Editing a Nanobody Against a Megasphaera Relaxase

The target is a relaxase/mobilisation nuclease domain-containing protein from Megasphaera.

Target sequence: MSILKFVDRTPKTISQMYTYLTDPEKTDIGGIFGIGINPRMAVEEMNFAQLVYYRDKLEHPYIQIIFSFDKNLVLSLATLRKICMEIGYVLMPDERQVLGTIHYKETNHIHCHYILNYVGIQGNLYRQKYSVKYYKGKRLIT

Starting nanobody, numbered sequentially like the target: EVQLVESGGGVVQPGGSLRLSCVASRIIFSTSSMAWYRQTPGNQRDWLATILSNGSIVYADSVKGRFTVSRDNAKNTVYLQMNSLRPEDTALYYCRDNNRAYWGQGTLVTVSS

Predicted starting complex, target first:
């Protein structure tokens, strides 16, 4: 069964998290994607969105969601990225910027980290609208 | 001490095939995620594929459809079947035990006419 984890209290800045998650031993450009952002400019774009809505001093500037695959998959990286992007659209509670990083190289299991900007596209703050049980009930892509 | 030993490398013409093997000694191989990499002189190792202990496989886009990874847990062996080889596939090929962070010594593949 796939594992879904919500982590909404992190000590790292968006910049520190980006560096941590884009480790070339775990991923590369083919495993990194954005929703509503250019993934190569994710730190700048997410920080700018917070600044525009006067939310640049948030204690918790993002939420991390981790989706872990546990089924037998045989696929290319391009296909895995498409699946992870579709999952990203299911996981966001409303329209907001998301950075996705797929860990598939030096790892014990395939998983994707989703960094959701705490500030949504319309300036609203993140609120988890659905329980983890609800998302698991939607039968996320296997 | 755990050792990973790659074999099966050699010289082959473009369009040819080779099967690489990686044999692990003295470990519980069935619980490990294994990977294949390759390296050309002056470059970092390139990831090719990961095969997880649960049988899931992810391929680099550059080799999907040409390379196939498999494992035989009874023999503590992981395989890389390489078909439709091209000159750019010339490299030193390594296997890695991701759980233990162990690398093999590498086996050389040369694709040349």

All structures and changes in binding described here are computed predictions, and none has been confirmed by measurement.

1. Problem. The starting nanobody is the first parent sequence. In its CDR2, Ile57 forms backbone hydrogen bonds with target Leu73 and Leu75 and rests against Val74, while Val58 contacts target Leu75, Leu80 and Ile110. State whether Ile57Thr with Val58Leu is predicted to be favourable or unfavourable for binding.

Solution. Strongly unfavourable. The variant cannot be placed reliably on the target. A more polar side chain at 57 or a reshaped one at 58 may spoil the hydrophobic fit.

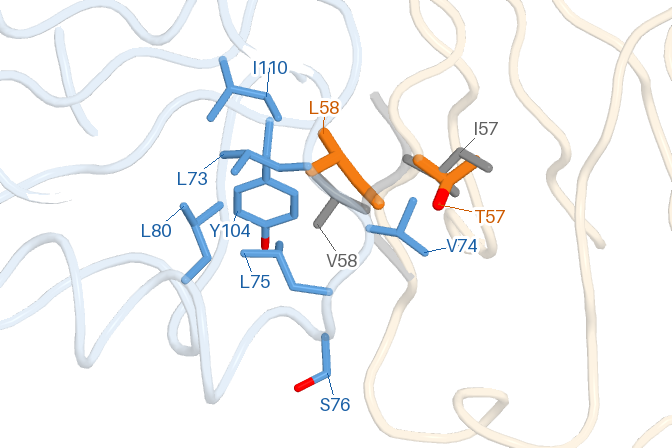
Ile57Thr and Val58Leu overlaid on the parent's pose, with old side chains gray, new ones orange and target residues, including Val74, Leu75 and Ile110, blue. These views use one predicted model apiece and draw its polar contacts as dashes; the text follows the consensus of the predictions, so the two can differ.

2. Problem. In CDR2, Leu52 lies against target His109 and Ile110, and Gly55 grazes target Asn72 and Leu73. What is the predicted net effect on binding of Leu52Ile with Gly55Thr?

Solution. A net gain, and this variant becomes the parent sequence. Ile52 contacts target Asn108 and His109. Thr55 pairs its backbone with target Leu73, which the nanobody's Ser56 releases, and Ser33 gains a hydrogen bond to the backbone of target Thr107. Both new residues are beta-branched and may favour an extended CDR2, though neither can be credited alone.

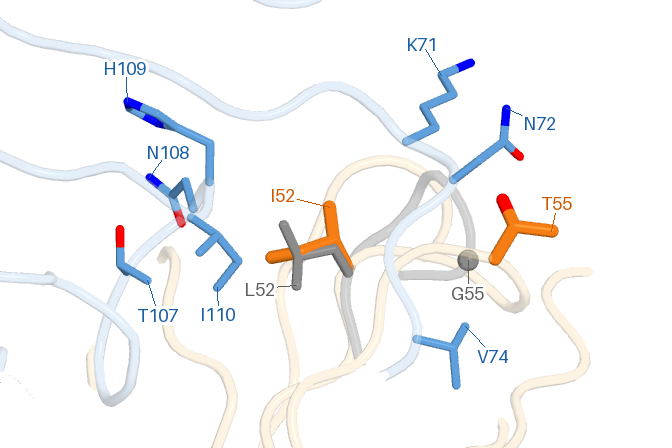
Leu52Ile and Gly55Thr near target Asn72, Asn108, His109 and Ile110.

3. Problem. Ile52 now rests on the target loop at Asn108 and His109. Would Ile52Ala be expected to make the nanobody worse or better at binding?

Solution. Worse, so Ile52 stays. Alanine only brushes the loop. The nanobody's Ser53 and Asn54 find new contacts, but Thr55 loses its backbone bond to target Leu73 and Val58 leaves target Leu75. A methyl group is probably too small to keep CDR2 seated.

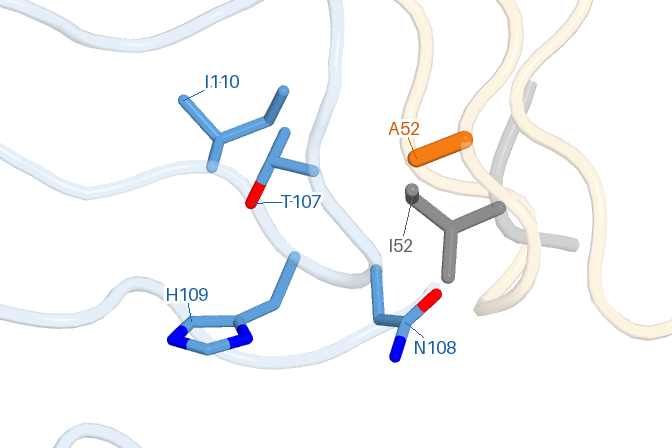
Ile52Ala beside target Thr107, Asn108 and His109.

4. Problem. Ser33 in CDR1 bonds to the backbone of target Thr107 and touches Asn108. Tyr59 in CDR2 pairs its backbone with target Leu75 and Leu77. Does Ser33Thr with Tyr59Pro confer improved recognition in the model?

Solution. No, predicted recognition worsens sharply, and no dependable complex emerges. Proline lacks the amide hydrogen that backbone pairing uses, making it the likelier cause, although Ser33Thr may contribute.

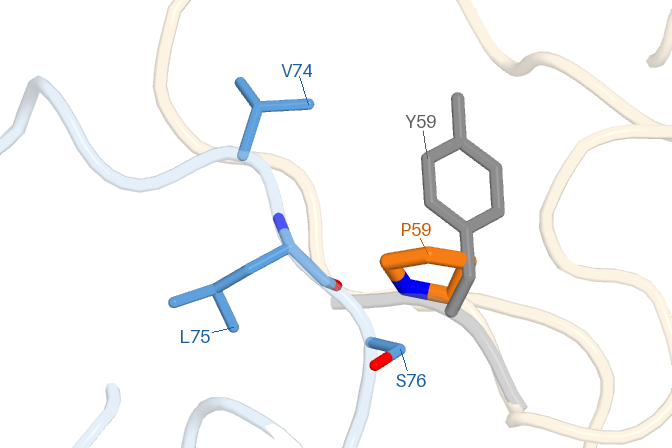
Tyr59Pro overlaid on the parent's pose beside target Val74, Leu75 and Ser76.

5. Problem. Tyr59 bonds to the backbone of target Leu75 and Leu77, and Arg96 at the base of CDR3 forms a salt bridge with target Glu106. Does Tyr59Trp with Arg96Trp sacrifice predicted binding strength?

Solution. Yes, a great deal. Trp59 keeps the backbone bonds and adds contact with target Val74 through Ser76, but the nanobody's Ile57, Asp61 and Lys64 each lose an interaction. Trp96 still touches target Glu106 but has no charge to pair with it. The missing salt bridge and crowding at 59 are both plausible causes.

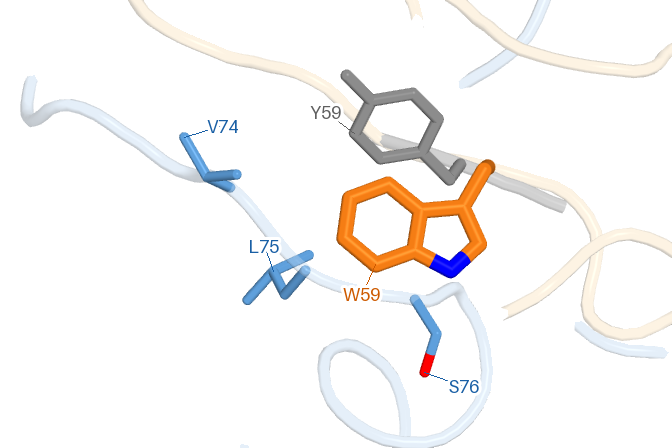
Tyr59Trp beside target Val74, Leu75 and Ser76.

6. Problem. Ile52 contacts target Asn108 and His109, while Tyr59 pairs with target Leu75 and Leu77. State whether Ile52Leu with Tyr59Lys is computed to be favourable or unfavourable for binding.

Solution. Very unfavourable, with no trustworthy binding arrangement. The starting nanobody accommodates Leu52, so suspicion falls more on the flexible, charged Lys59, though this variant does not separate the edits.

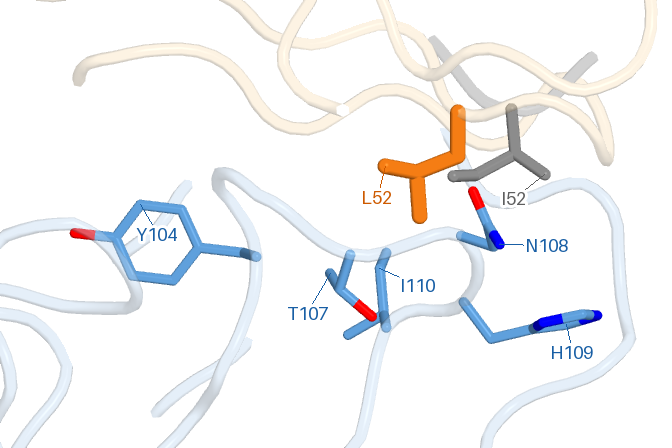
Ile52Leu beside target Asn108, His109 and Ile110.

7. Problem. Asn54 in CDR2 barely reaches target Val74. Asn98 in CDR3 bonds to the backbone of target Lys105 and lies against Glu106. What net effect on binding is expected from Asn54Glu with Asn98Asp?

Solution. A large net loss, and the model settles on no convincing complex. Aspartate lacks asparagine's side-chain hydrogen-bond donor and would put a negative charge beside target Glu106. That could account for the loss, although Glu54 may share the responsibility.

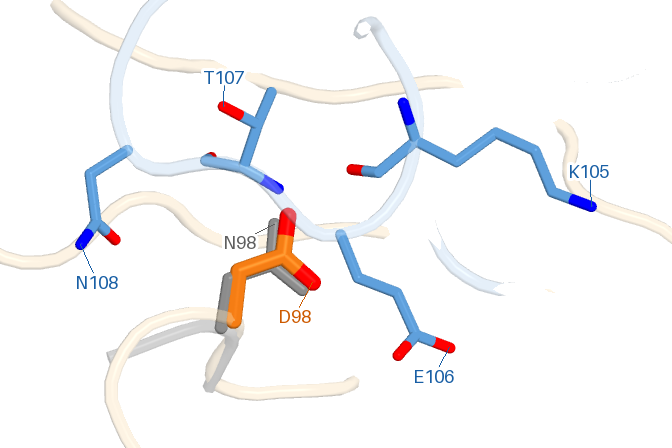
Asn98Asp overlaid on the parent's pose near target Lys105 and Glu106.

8. Problem. Thr55 pairs its backbone with target Leu73, as Tyr59 does with target Leu75 and Leu77. Would Thr55Ser with Tyr59Asn make modelled binding worse or better?

Solution. Much worse. Asn59 retains the backbone bonds, but Ser55 scarcely meets target Leu73, and framework Lys64 loses contact with target Leu75. Serine and asparagine favour strands less than the residues they replace, which may loosen the pairing.

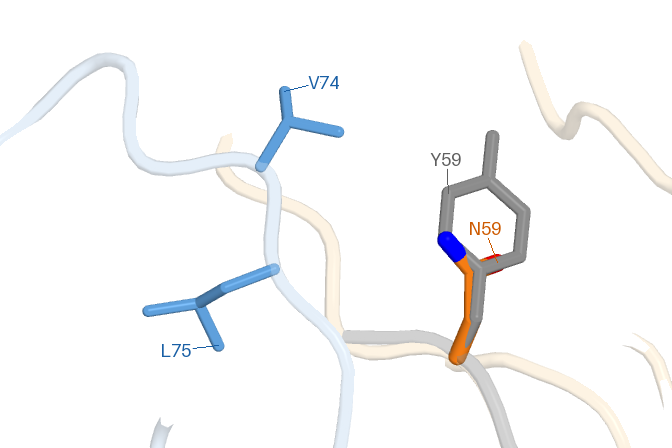
Tyr59Asn beside target Val74 and Leu75.

9. Problem. Thr55 and Ile57 both bond to the backbone of the target strand, and Ile57 also covers target Val74. Is Thr55Trp with Ile57Lys predicted to improve recognition?

Solution. No, predicted recognition worsens. The backbone bonds and the contact with target Val74 all persist, so the contacts do not explain the result. Losing two beta-branched residues may make the paired conformation less favourable.

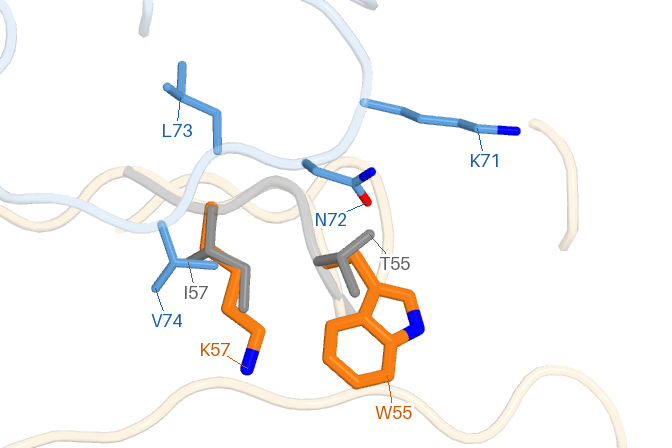
Thr55Trp and Ile57Lys near target Asn72, Leu73 and Val74.

10. Problem. Val58 sits among target Leu75, Leu80 and Ile110. Is Val58Ile expected to sacrifice binding strength?

Solution. No, predicted strength is about preserved, and the parent sequence keeps Val58. Ile58 retains target Leu80 and Ile110 and trades Leu75 for Leu73, while the nanobody's Ser33 loses contact with target Asn108. This greasy patch appears to accept an extra carbon without rewarding it.

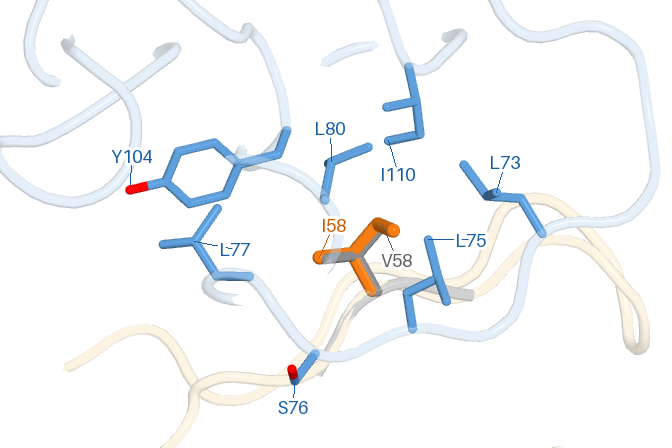
Val58Ile among target Leu73, Leu75, Leu80 and Ile110.

11. Problem. Thr50 in CDR2 hydrogen-bonds to the backbone of target Tyr104 and Lys105. State whether the model finds Thr50Glu favourable or unfavourable for binding.

Solution. Strongly unfavourable; the variant has no well-defined position on the target. Glutamate is longer, charged and unable to donate a hydrogen bond through its side chain, so it probably cannot replace a small hydroxyl held close to the target backbone.

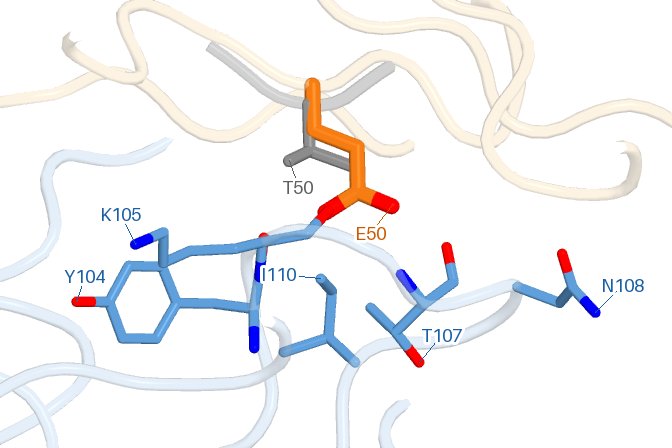
Thr50Glu overlaid on the parent's pose near target Tyr104 and Lys105.

12. Problem. Thr55 pairs with target Leu73, and Ile57 pairs with target Leu73 and Leu75 while touching Val74. What is the computed net effect on binding of Thr55Gly with Ile57Thr?

Solution. A large net loss, without a credible docked structure. Gly55 is present in the starting nanobody, whereas both variants carrying Thr57 fare very poorly. This suggests that 57 needs its hydrophobic bulk, though Ile57Thr is never tested alone.

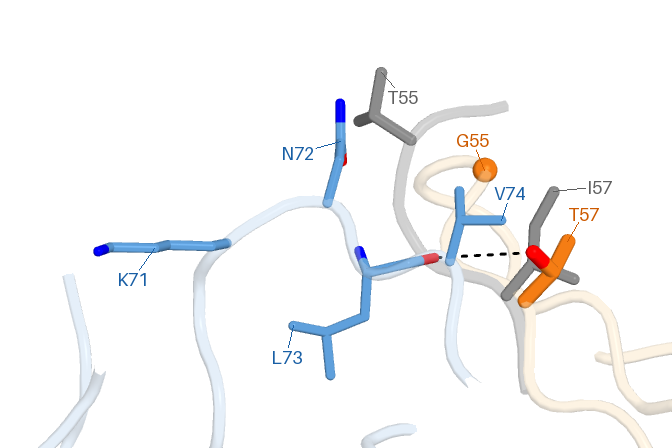
Thr55Gly and Ile57Thr near target Asn72, Leu73 and Val74.

13. Problem. Ile57 and Tyr59 together pair with the backbone of target Leu73, Leu75 and Leu77, and Ile57 rests on Val74. Would Ile57Ser with Tyr59Ile be expected to make binding worse or better?

Solution. Worse. Both positions keep their backbone bonds, but Ser57 no longer covers target Val74. The nanobody's Ser56 takes over from Thr55 in bonding to target Leu73, and Val58 and Lys64 lose contact with target Leu75. Backbone pairing seems to need the support of side-chain packing.

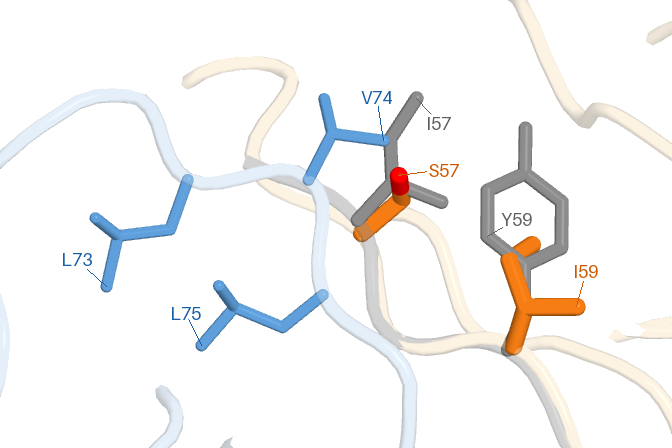
Ile57Ser and Tyr59Ile along target Leu73, Val74 and Leu75.

14. Problem. Ser56 in CDR2 touches target Lys71 and pairs with its backbone, while Asn99 in CDR3 only skims target Asn108. Does Ser56Thr with Asn99Ser confer improved recognition in the prediction?

Solution. Yes, predicted recognition improves, and both edits enter the parent sequence. Thr56 makes only glancing contacts, whereas Ser99 gains a hydrogen bond to target Asn108. The shorter polar side chain may fit this loop better, but Thr56 could also help by favouring an extended backbone.

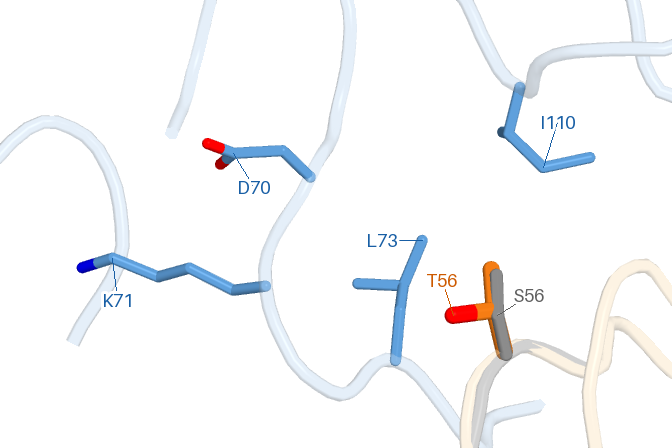
Ser56Thr near target Asp70, Lys71, Leu73 and Ile110.

15. Problem. Arg96 lies against target Glu106 and forms a salt bridge with it. Does Arg96Lys sacrifice modelled binding strength?

Solution. No, predicted strength improves, and Lys96 joins the parent sequence. Lysine keeps the interactions with target Glu106 and adds a salt bridge to target Glu25. Its compact charged tip probably sits better between the two carboxylates.

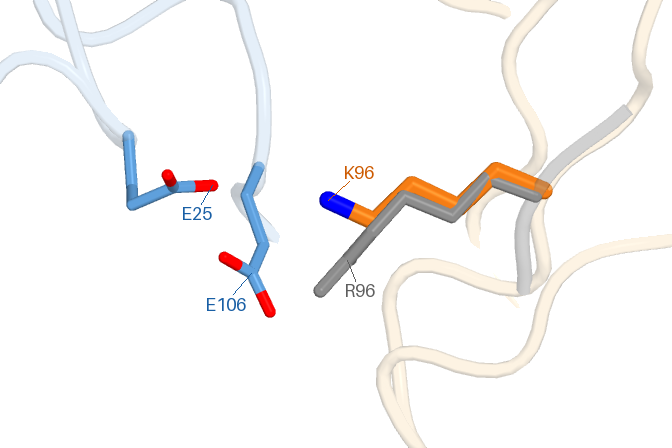
Arg96Lys with target Glu25 and Glu106.

16. Problem. In the current parent sequence, Ile52 rests against target Asn108. State whether Ile52Val is predicted to be favourable or unfavourable for binding.

Solution. Neither; it looks neutral, and Ile52 is retained. Val52 contacts target Ile110 instead, and the backbone of the nanobody's Ser33 gains a hydrogen bond to target Asn108. Unlike alanine, valine appears large enough to support this spot.

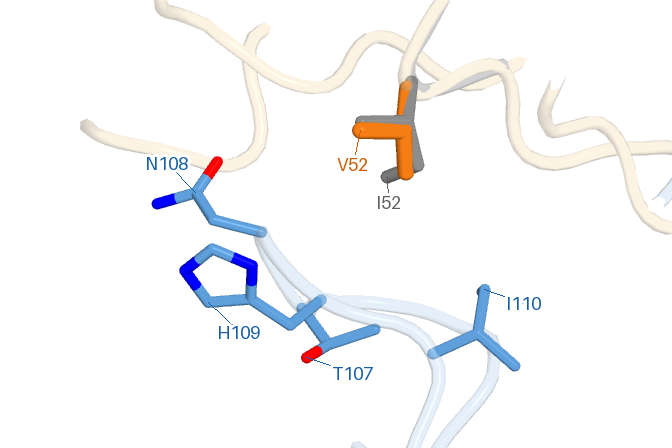
Ile52Val beside target Asn108, His109 and Ile110.

The best design overall is variant 15, which carries Leu52Ile, Gly55Thr, Ser56Thr, Arg96Lys and Asn99Ser. It is predicted to bind far better than the starting nanobody, and its interface is modelled with confidence.

Final sequence: EVQLVESGGGVVQPGGSLRLSCVASRIIFSTSSMAWYRQTPGNQRDWLATIISNTTIVYADSVKGRFTVSRDNAKNTVYLQMNSLRPEDTALYYCKDNSRAYWGQGTLVTVSS

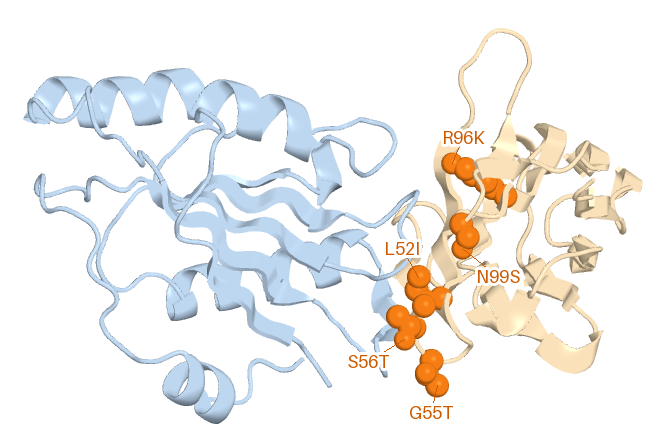
The whole final complex, with the target pale blue, the nanobody pale orange and side chains that differ from the start as orange spheres.

The predictions favour a nanobody whose CDR2 pairs backbone to backbone with the target from Asn72 to Leu77. Strand-friendly side chains suit this stretch: threonine at 55, isoleucine at 57, valine or isoleucine at 58 against target Leu80 and Ile110, and tyrosine at 59. Framework Trp47, Asp61 and Lys64 contact the target around it, though they are not varied here.

Against the target loop from Tyr104 to Ile110, the predictions favour a small hydroxyl at nanobody position 50, isoleucine or valine at 52, and neutral hydrogen-bonding residues at 33, 98 and 99. Position 96 does best with lysine, which reaches both target Glu25 and Glu106.

The clearest edits to avoid are glutamate at 50 and alanine at 52. On the weaker evidence of paired edits, the predictions also disfavour polar residues at 57, replacing Tyr59, removing the positive charge at 96 and placing an acid at 98.